The target was a transcriptional regulator of the PadR family. The site addressed by a 64-residue minibinder spanned helices, strands and the loops beside them. All the complexes here were computer models, and every outcome was predicted from them rather than measured.

Target sequence: MGGENVKSWTSRPQSGSVRGMADSGVNPTAAALLGLLHEGPMTGGQLMAAAERRLAPYWSMTRSQVYRELPVLAEKGLVRLGKPGPRMSQPYAITAAGKRTFSRWLTEEPGRDTIRNPIALRFAFGNLHSASQLKNLQTAANEYHTEALARVREQVKNAKKEGETYDASALEFAVAYHKAALSWLKSAPVG

Starting binder sequence: MDELLRAFRADVQDDIRRGALSSEEKREYIEAFAFLWEQYVRRNGNSDSPERESLARIIARLEN

Here is the predicted structure of the unmutated complex.
């Protein structure tokens, strides 16, 4: 399984006149927002809630990331703000250009995932920690992953009940992740 | 940009009305405000606006 093909990504043609067909110009967080807006107009708060409900188990987004991307998307004409509603709420709506940009993004290579596990990082320097600090970390991590696993399993169940096959499949990645984390924590050298 | 700041303010106010924000949620809003204000200054220079002042007051309450 260790095939690496990074070279193919760096050797792609880079013609300015053709480049736009394979280059959407949006990062994954911006693309996720465009994807969510296919359901209809949403305020920034509604986008956060939708992202937390559908994406957070495998693609987290902070409010700062969302509000950094929304002005850029609006400036590019990919979303538009609607009229102020009750209590001055203003939903964002995806434009035709936004839908085309999202479709282009779907054709791009997804890139590599990045692993930034703070618990594993701490264990890498375990020789420099007290045994009680590592045990406390292991206990807290076990509690977190146990609770997160239960939550994501319920989300998978609900997505399947609603016939949302692709949402359920992506959420099952998060189920597998938490199971792997719990398995690893059982064998972690804490003491 | 003024319109984007007003939309952001409304979102913050709605979140506050729904209940107490966690420390992490407050931090995220403070970071978002800092970014939006930087973009406003870049586009408009260093000028005060009623929307910025109103938002700054709301954000200051989050730091309480």
């Amino acid at each position: 399984m260790g095939g690496e093909n990074v070279k193919s990504w760096t050797s792609r043609p880079q013609s300015g006149s053709v480049r736009g067909m394979a280059d959407s110009g949006v990062n994954p967080t911006a693309a996720a927002l465009l994807g969510l807006l296919h359901e209809g107009p949403m305020t920034g708060g509604q986008l956060m809630a939708a992202a937390e409900r559908r994406l957070a188990p495998y693609w987290s987004m902070t409010r700062s990331q969302v509000y950094r991307e929304l002005p850029v998307l609006a400036e590019k004409g990919l979303v538009r703000l609607g009229k102020p509603g009750p209590r001055m709420s203003q939903p964002y709506a995806i434009t035709a250009a936004g839908k085309r940009t999202f479709s282009r993004w779907l054709t791009e290579e997804p890139g590599r995932d990045t692993i930034r596990n703070p618990i594993a990082l701490r264990f890498a320097f375990g020789n420099l920690h007290s045994a009680s600090q590592l045990k406390n970390l292991q206990t807290a991590a076990n509690e977190y992953h146990t609770e997160a696993l239960a939550r994501v399993r319920e989300q998978v169940k609900n997505a399947k009940k609603e016939g949302e096959t692709y949402d359920a499949s992506a959420l099952e990645f998060a189920v597998a992740y938490h199971k792997a984390a719990l398995s690893w924590l059982k064998s972690a050298p804490v003491g | 940009m003024d319109e984007l700041l007003r939309a952001f303010r409304a979102d913050v106010q709605d979140d506050i009305r729904r209940g107490a924000l966690s420390s992490e949620e407050k931090r995220e809003y403070i970071e978002a405000f800092a970014f939006l204000w930087e973009q406003y200054v870049r586009r408009n220079g260093n000028s005060d606006s009623p929307e910025r002042e109103s938002l700054a007051r709301i954000i200051a309450r989050l730091e309480n």

At the outset, the binder's first helix lay against target residues including Gly44, Tyr67, Pro71, Leu81 and Tyr92. Its second helix faced the target's Arg63, Tyr67, Arg68 and Glu75. Each new design was made from, and compared with, the best one so far, called the working design.

## Design 1: Ala7 and Phe8

The mutations p.Ala7Phe/p.Phe8Ile changed neighbours in helix 1, where Ala7 had rested on target Leu81 and Phe8 on target Tyr67. The result was a far poorer predicted binder and was discarded. It could not be placed reliably on the target, perhaps because a phenyl ring did not fit where alanine's methyl group had sat, although isoleucine may also have contributed.

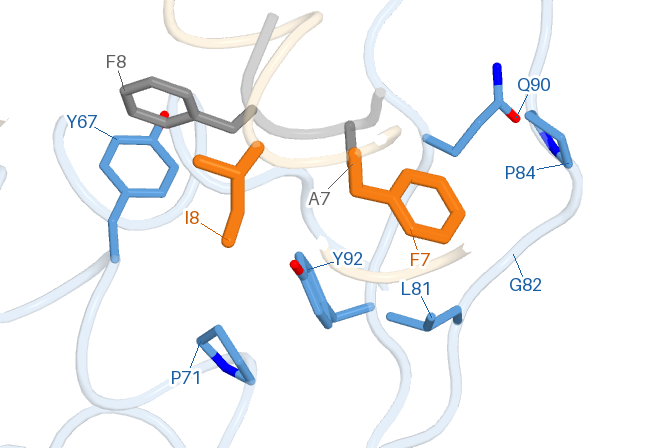
The p.Ala7Phe/p.Phe8Ile mutations near target Tyr67 and Leu81, with old side chains gray, new ones orange and target residues blue. The close-ups each come from a single predicted structure, whose polar contacts are dashed; only those that persist from model to model count as bonds in the text.

## Design 2: Ala10 and Arg43

Before p.Ala10Thr/p.Arg43Phe, Ala10 touched the target's loop residue Met88, and Arg43 formed a salt bridge with target Glu75. This design was expected to be a weaker binder, so the starting sequence stayed. Thr10 met target Ser89 instead, while Phe43 lay against Glu75 with no charge to offer. Either the altered loop contact or the lost ion pair could have been responsible.

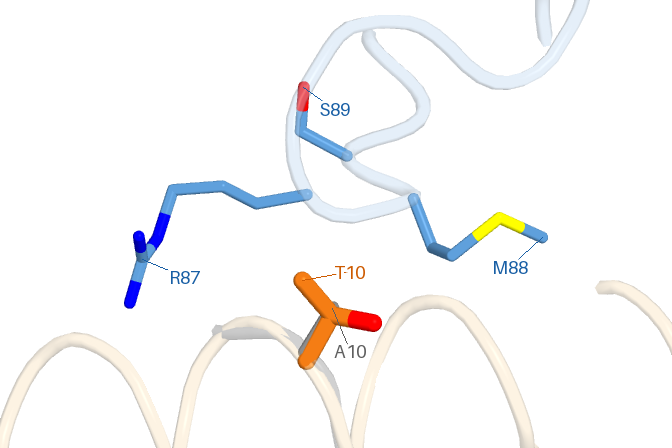
The p.Ala10Thr mutation beside target Arg87, Met88 and Ser89.

## Design 3: Leu4 and Glu25

The pair p.Leu4His/p.Glu25Val replaced a leucine nestled among target Pro71, Leu81 and Tyr92, and a glutamate salt-bridged to target Arg63. It gave a better predicted binder, which became the working design.

His4 kept contact with Pro71 and Tyr92 and added a hydrogen bond to the tyrosine, something leucine's side chain cannot do. Val25 still leaned on Arg63. Elsewhere, binder Asp11 gained a hydrogen bond to the target's Gly45 backbone but stopped packing against Gly44, and Arg63 lost its salt bridge with binder Asp15 and its hydrogen bond with binder Tyr29. The new hydrogen bonds may have outweighed these losses, though neither mutation was tested alone.

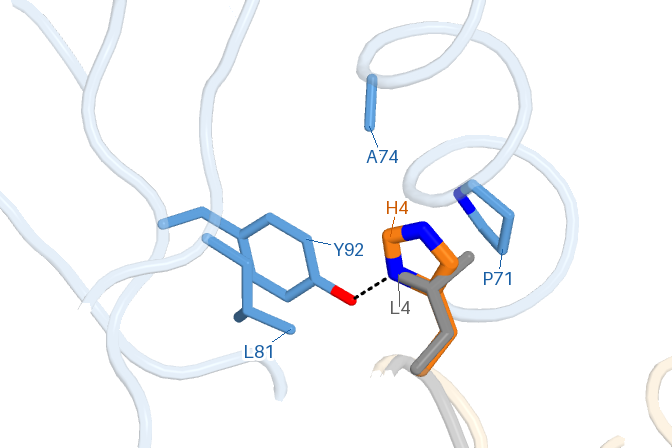
The p.Leu4His mutation among target Pro71, Leu81 and Tyr92.

## Design 4: Ala32 and Leu36

Both helix 2 residues changed by p.Ala32His/p.Leu36Met had lain against target Tyr67. A much weaker binder was expected, and the pair was dropped. The model gave no trustworthy arrangement of the two proteins. Crowding was a plausible cause, since histidine needs far more room than alanine, but the effect of methionine could not be separated.

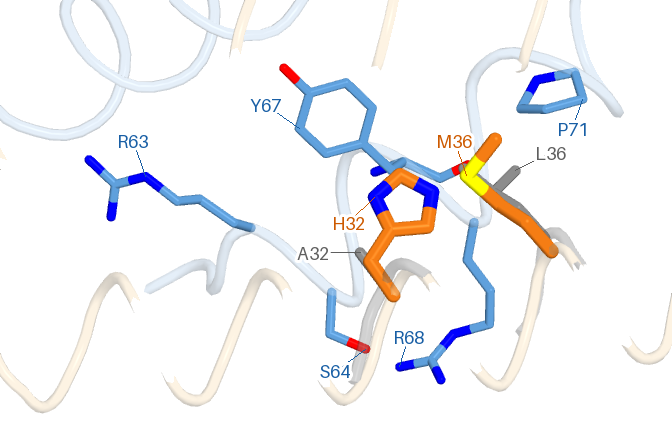
The p.Ala32His/p.Leu36Met mutations overlaid on the earlier pose, near target Arg63, Tyr67 and Pro71.

## Design 5: Phe8 and Pro50

In p.Phe8Leu/p.Pro50Glu, one mutation removed a ring that touched target Tyr67, and the other altered a helix 3 residue with no lasting target contact. Predicted binding was about the same, and neither was adopted. Leu8 still reached Tyr67, and Glu50 found no stable partner. Position 8 apparently did not need an aromatic ring to make this contact.

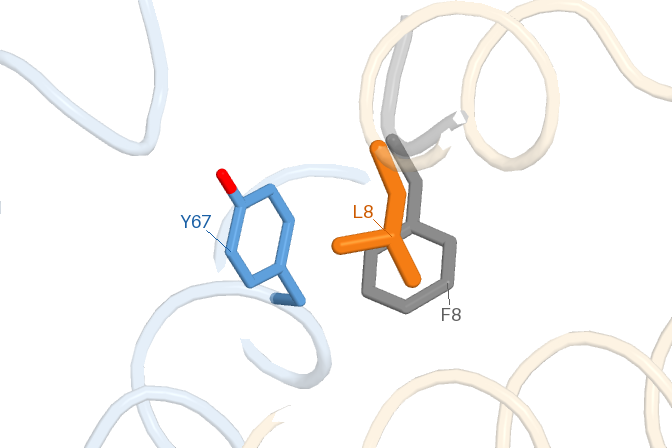
The p.Phe8Leu mutation next to target Tyr67.

## Design 6: Glu28 and Glu31

Two charges on helix 2 were reversed by p.Glu28Lys/p.Glu31Arg. Glu28 had sat against target Thr62 and Arg63, holding the arginine by a salt bridge and a hydrogen bond to its backbone, whereas Glu31 only grazed target Ser64. This was a far poorer predicted binder and was set aside. No dependable complex emerged, probably because positive side chains near Arg63 replaced attraction with repulsion.

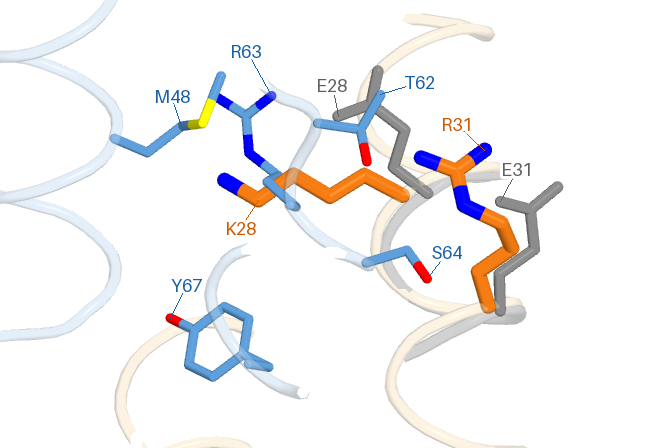
The p.Glu28Lys/p.Glu31Arg mutations overlaid on the earlier pose, with target Thr62, Arg63 and Ser64.

## Design 7: Asp11 and Glu31

With p.Asp11Val/p.Glu31Leu, two acids became hydrophobic. Asp11 had hydrogen-bonded to the target's Gly44 and Gly45 backbone and to Tyr67, against which it also packed; Glu31 had brushed target Ser64. The design was expected to be a much weaker binder and went no further.

Val11 made only glancing contacts, and Leu31 remained marginal. Binder Glu28 also exchanged its hydrogen bond and salt bridge with target Arg63 for hydrogen bonds to target Thr62 and Ser64. The likeliest cost was the loss of Asp11's carboxylate, which can accept hydrogen bonds from backbone amides and a tyrosine hydroxyl as valine's side chain cannot.

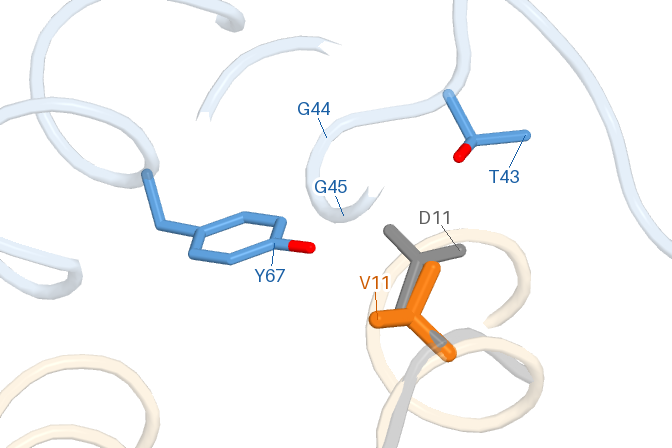
The p.Asp11Val mutation beside target Gly44, Gly45 and Tyr67.

## Design 8: Asp15 and Tyr29

Next came p.Asp15Lys/p.Tyr29Val. Asp15 had scarcely reached target Arg63, while Tyr29 lay against both that arginine and target Tyr67. The pair produced a far poorer predicted binder and was rejected. With its placement uncertain, the cause could only be inferred: valine may have been too short to span both residues, and lysine may have repelled the arginine.

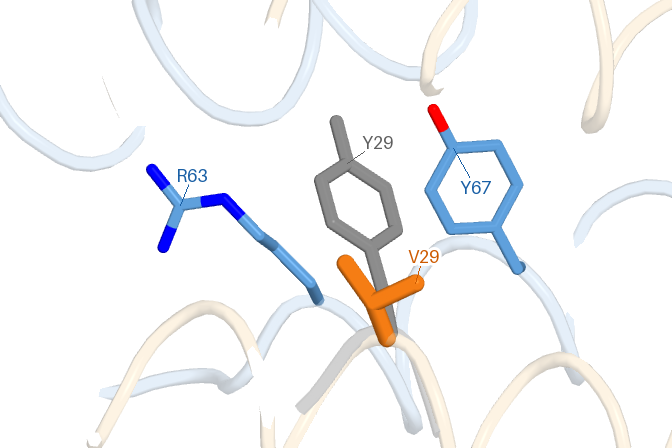
The p.Tyr29Val mutation with target Arg63 and Tyr67.

## Design 9: Phe8 and Ala10

The mutations p.Phe8Trp/p.Ala10Val enlarged side chains touching target Tyr67 and Met88, respectively. The outcome was a comparable predicted binder, and the working design stood. Both new residues kept those partners, although binder Ala7 lost contact with target Leu81 and binder Arg43 lost its salt bridge to target Glu75. There seemed to be room for extra bulk, but no net reward.

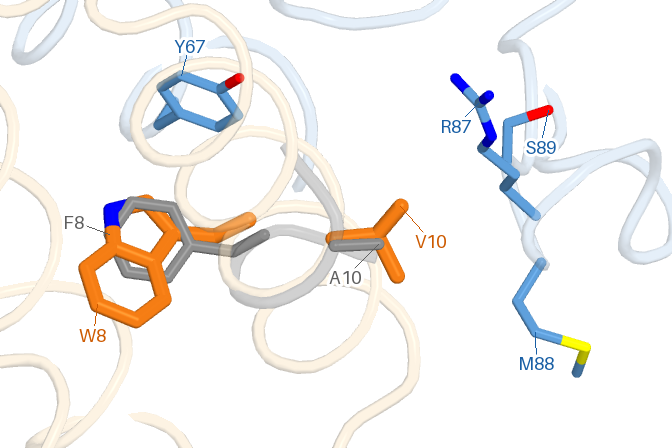
The p.Phe8Trp/p.Ala10Val mutations near target Tyr67 and Met88, with the old binder overlaid on the new pose.

## Design 10: Val25 and Glu28

Target Arg63 was a partner of both residues replaced in p.Val25Trp/p.Glu28Thr: Val25 rested on it, and Glu28 supplied the salt bridge and backbone hydrogen bond. Expected to be a far weaker binder, this design was abandoned. It had no convincing position on the target. Short, neutral threonine could not reproduce the ion pair, and tryptophan may have been too bulky, so either could have done the damage.

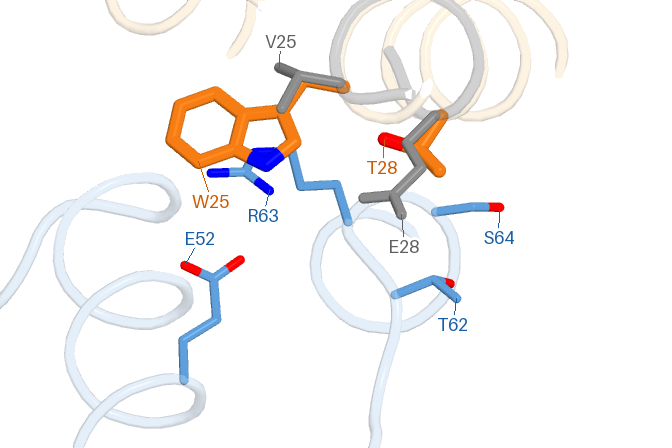
The p.Val25Trp/p.Glu28Thr mutations around target Thr62, Arg63 and Ser64.

## Design 11: His4 and Val25

The pair p.His4Gln/p.Val25Trp altered the histidine that touched target Pro71 and hydrogen-bonded to target Tyr92, together with the valine on target Arg63. A much poorer predicted binder resulted and was not kept. Yet Gln4 and Trp25 preserved those interactions, so the contacts did not explain the drop. Trp25 was shared with design 10, which made it a suspect without isolating it.

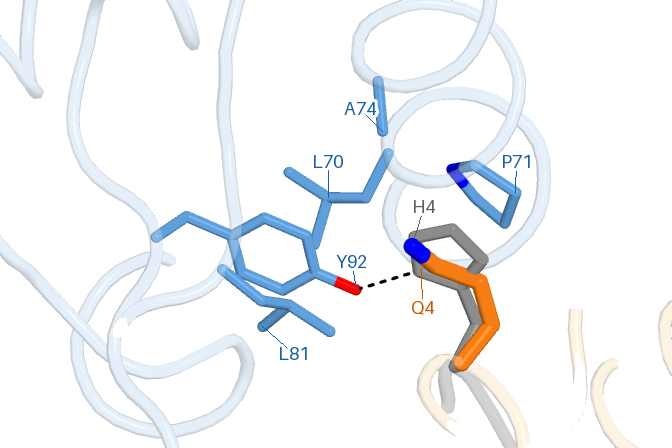
The p.His4Gln mutation near target Pro71 and Tyr92.

## Design 12: His4 and Asp11

In p.His4Trp/p.Asp11Met, larger, more hydrophobic residues replaced two hydrogen-bonding ones, His4 at target Tyr92 and Asp11 at target Gly44, Gly45 and Tyr67. The expectation was a far weaker binder, leaving the working design in place.

The binder shifted on the target. Trp4 lay against target Pro71 and Glu75, with a backbone hydrogen bond to the latter, and Met11 settled among target Tyr67, Leu70, Pro71 and Tyr92. Binder Ala7 moved from target Leu81 to Tyr92, and binder Ala10 left target Met88. The new packing apparently could not replace the hydrogen bonds that had positioned helix 1.

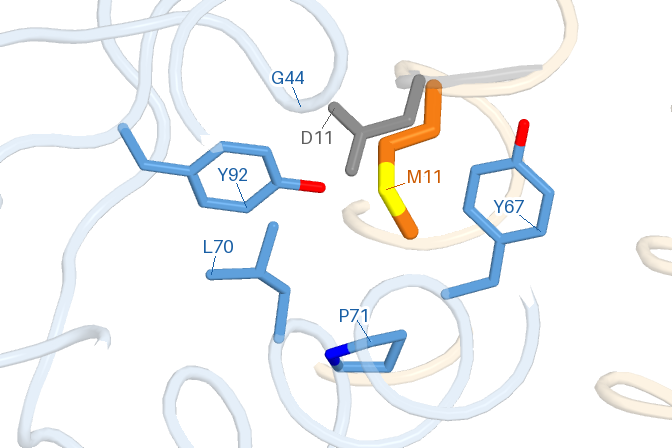
The p.Asp11Met mutation near target Gly44, Tyr67 and Tyr92, with the old binder overlaid on the new pose.

## Design 13: Glu31 and Phe35

Before p.Glu31Gln/p.Phe35Val, Glu31 skimmed target Ser64 and Phe35 lay against target Arg68. This design was expected to bind about as well as the working design and was not carried forward. Both contacts persisted, while binder Ala32 reached target Arg63 and binder Gln39 hydrogen-bonded to the Arg68 backbone. These additions may have offset the smaller side chain at 35, and the charge at 31 appeared dispensable.

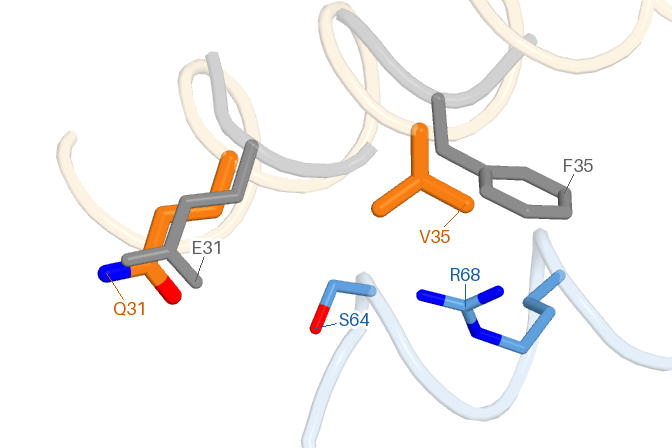
The p.Glu31Gln/p.Phe35Val mutations beside target Ser64 and Arg68.

## Design 14: Phe35 and Arg52

The mutations p.Phe35Tyr/p.Arg52Leu added a hydroxyl to the ring on target Arg68 and replaced a helix 3 arginine that had no consistent target contact. This was a better predicted binder, and both entered the working design. Tyr35 stayed on Arg68 with no new hydrogen bond evident, and Leu52 remained off the interface, so the contacts left the gain unexplained. A more polar ring may have suited Arg68, or Leu52 may have acted indirectly.

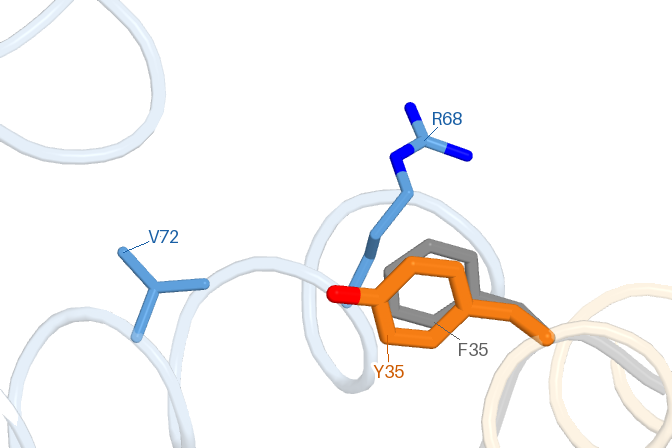
The p.Phe35Tyr mutation with target Arg68 and Val72.

## Design 15: Glu3 and Asp11

On helix 1, p.Glu3Arg/p.Asp11Leu changed a glutamate resting on target Leu81 and the aspartate bonded to target Gly44, Gly45 and Tyr67. The design was a far poorer predicted binder and was discarded. No reliable binding geometry was found. Leucine resembles aspartate in shape but lacks its hydrogen-bond acceptors, so the result again suggested a need for Asp11, though Arg3 may have added to the loss.

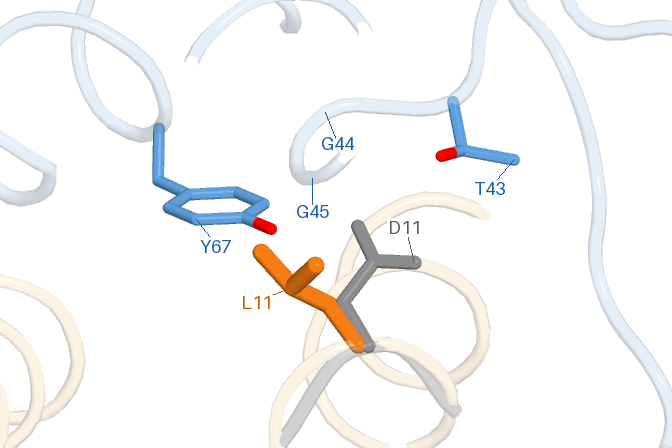
The p.Asp11Leu mutation overlaid on the earlier pose, beside target Gly44, Gly45 and Tyr67.

## Design 16: Glu28 and Tyr35

The pair p.Glu28Ser/p.Tyr35Phe shortened the residue that gripped target Arg63 and restored phenylalanine against target Arg68. It was expected to give a weaker binder and was not adopted. Ser28 still touched Arg63 but lacked the salt bridge, the backbone hydrogen bond and the contact with target Thr62. Phe35 met target Trp9 as well as Arg68. Losing the glutamate was a plausible cause, although removing the tyrosine hydroxyl could also have mattered.

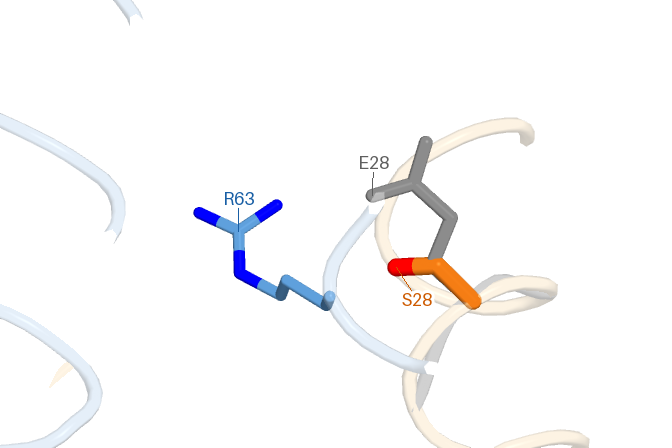
The p.Glu28Ser mutation at target Arg63, with the old binder overlaid on the new pose.

## What the predictions favored

Design 14 was the best overall, carrying p.Leu4His/p.Glu25Val/p.Phe35Tyr/p.Arg52Leu. It was a far better predicted binder than the starting design, and its interface was modelled with confidence.

Final binder sequence: MDEHLRAFRADVQDDIRRGALSSEVKREYIEAFAYLWEQYVRRNGNSDSPELESLARIIARLEN

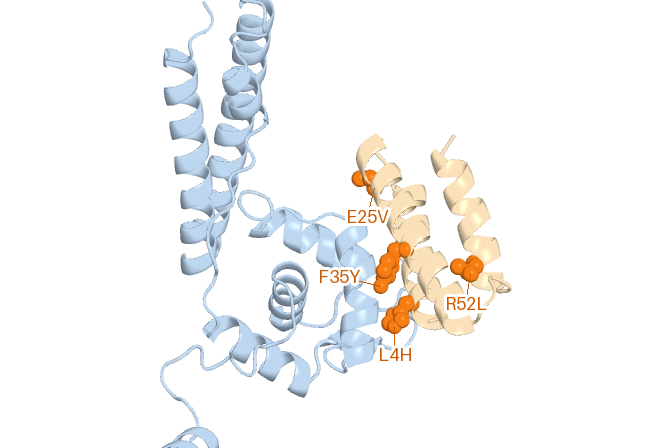
The whole final complex, with the target pale blue, the binder pale orange and side chains that differ from the start as orange spheres.

Because mutations came in pairs, preferences at single positions remained inferences. Most consistently, the predictions favored two acidic anchors on the binder: Asp11, hydrogen-bonded to target Gly44, Gly45 and Tyr67, and Glu28, paired with target Arg63. Every design that replaced either was a poorer predicted binder.

Around these, they favored histidine at binder position 4 against target Pro71 and Tyr92, compact valine at 25 on target Arg63, and tyrosines at 29 and 35 on target Arg63 and Arg68. Small side chains seemed to suit binder positions 7 and 32, facing target Leu81 and Tyr67. Binder position 8 accepted phenylalanine, leucine or tryptophan, and 31 needed no charge. The changes to avoid, by these predictions, were hydrophobic replacements for Asp11, positive charges near target Arg63, and bulky rings at binder positions 7, 25 and 32.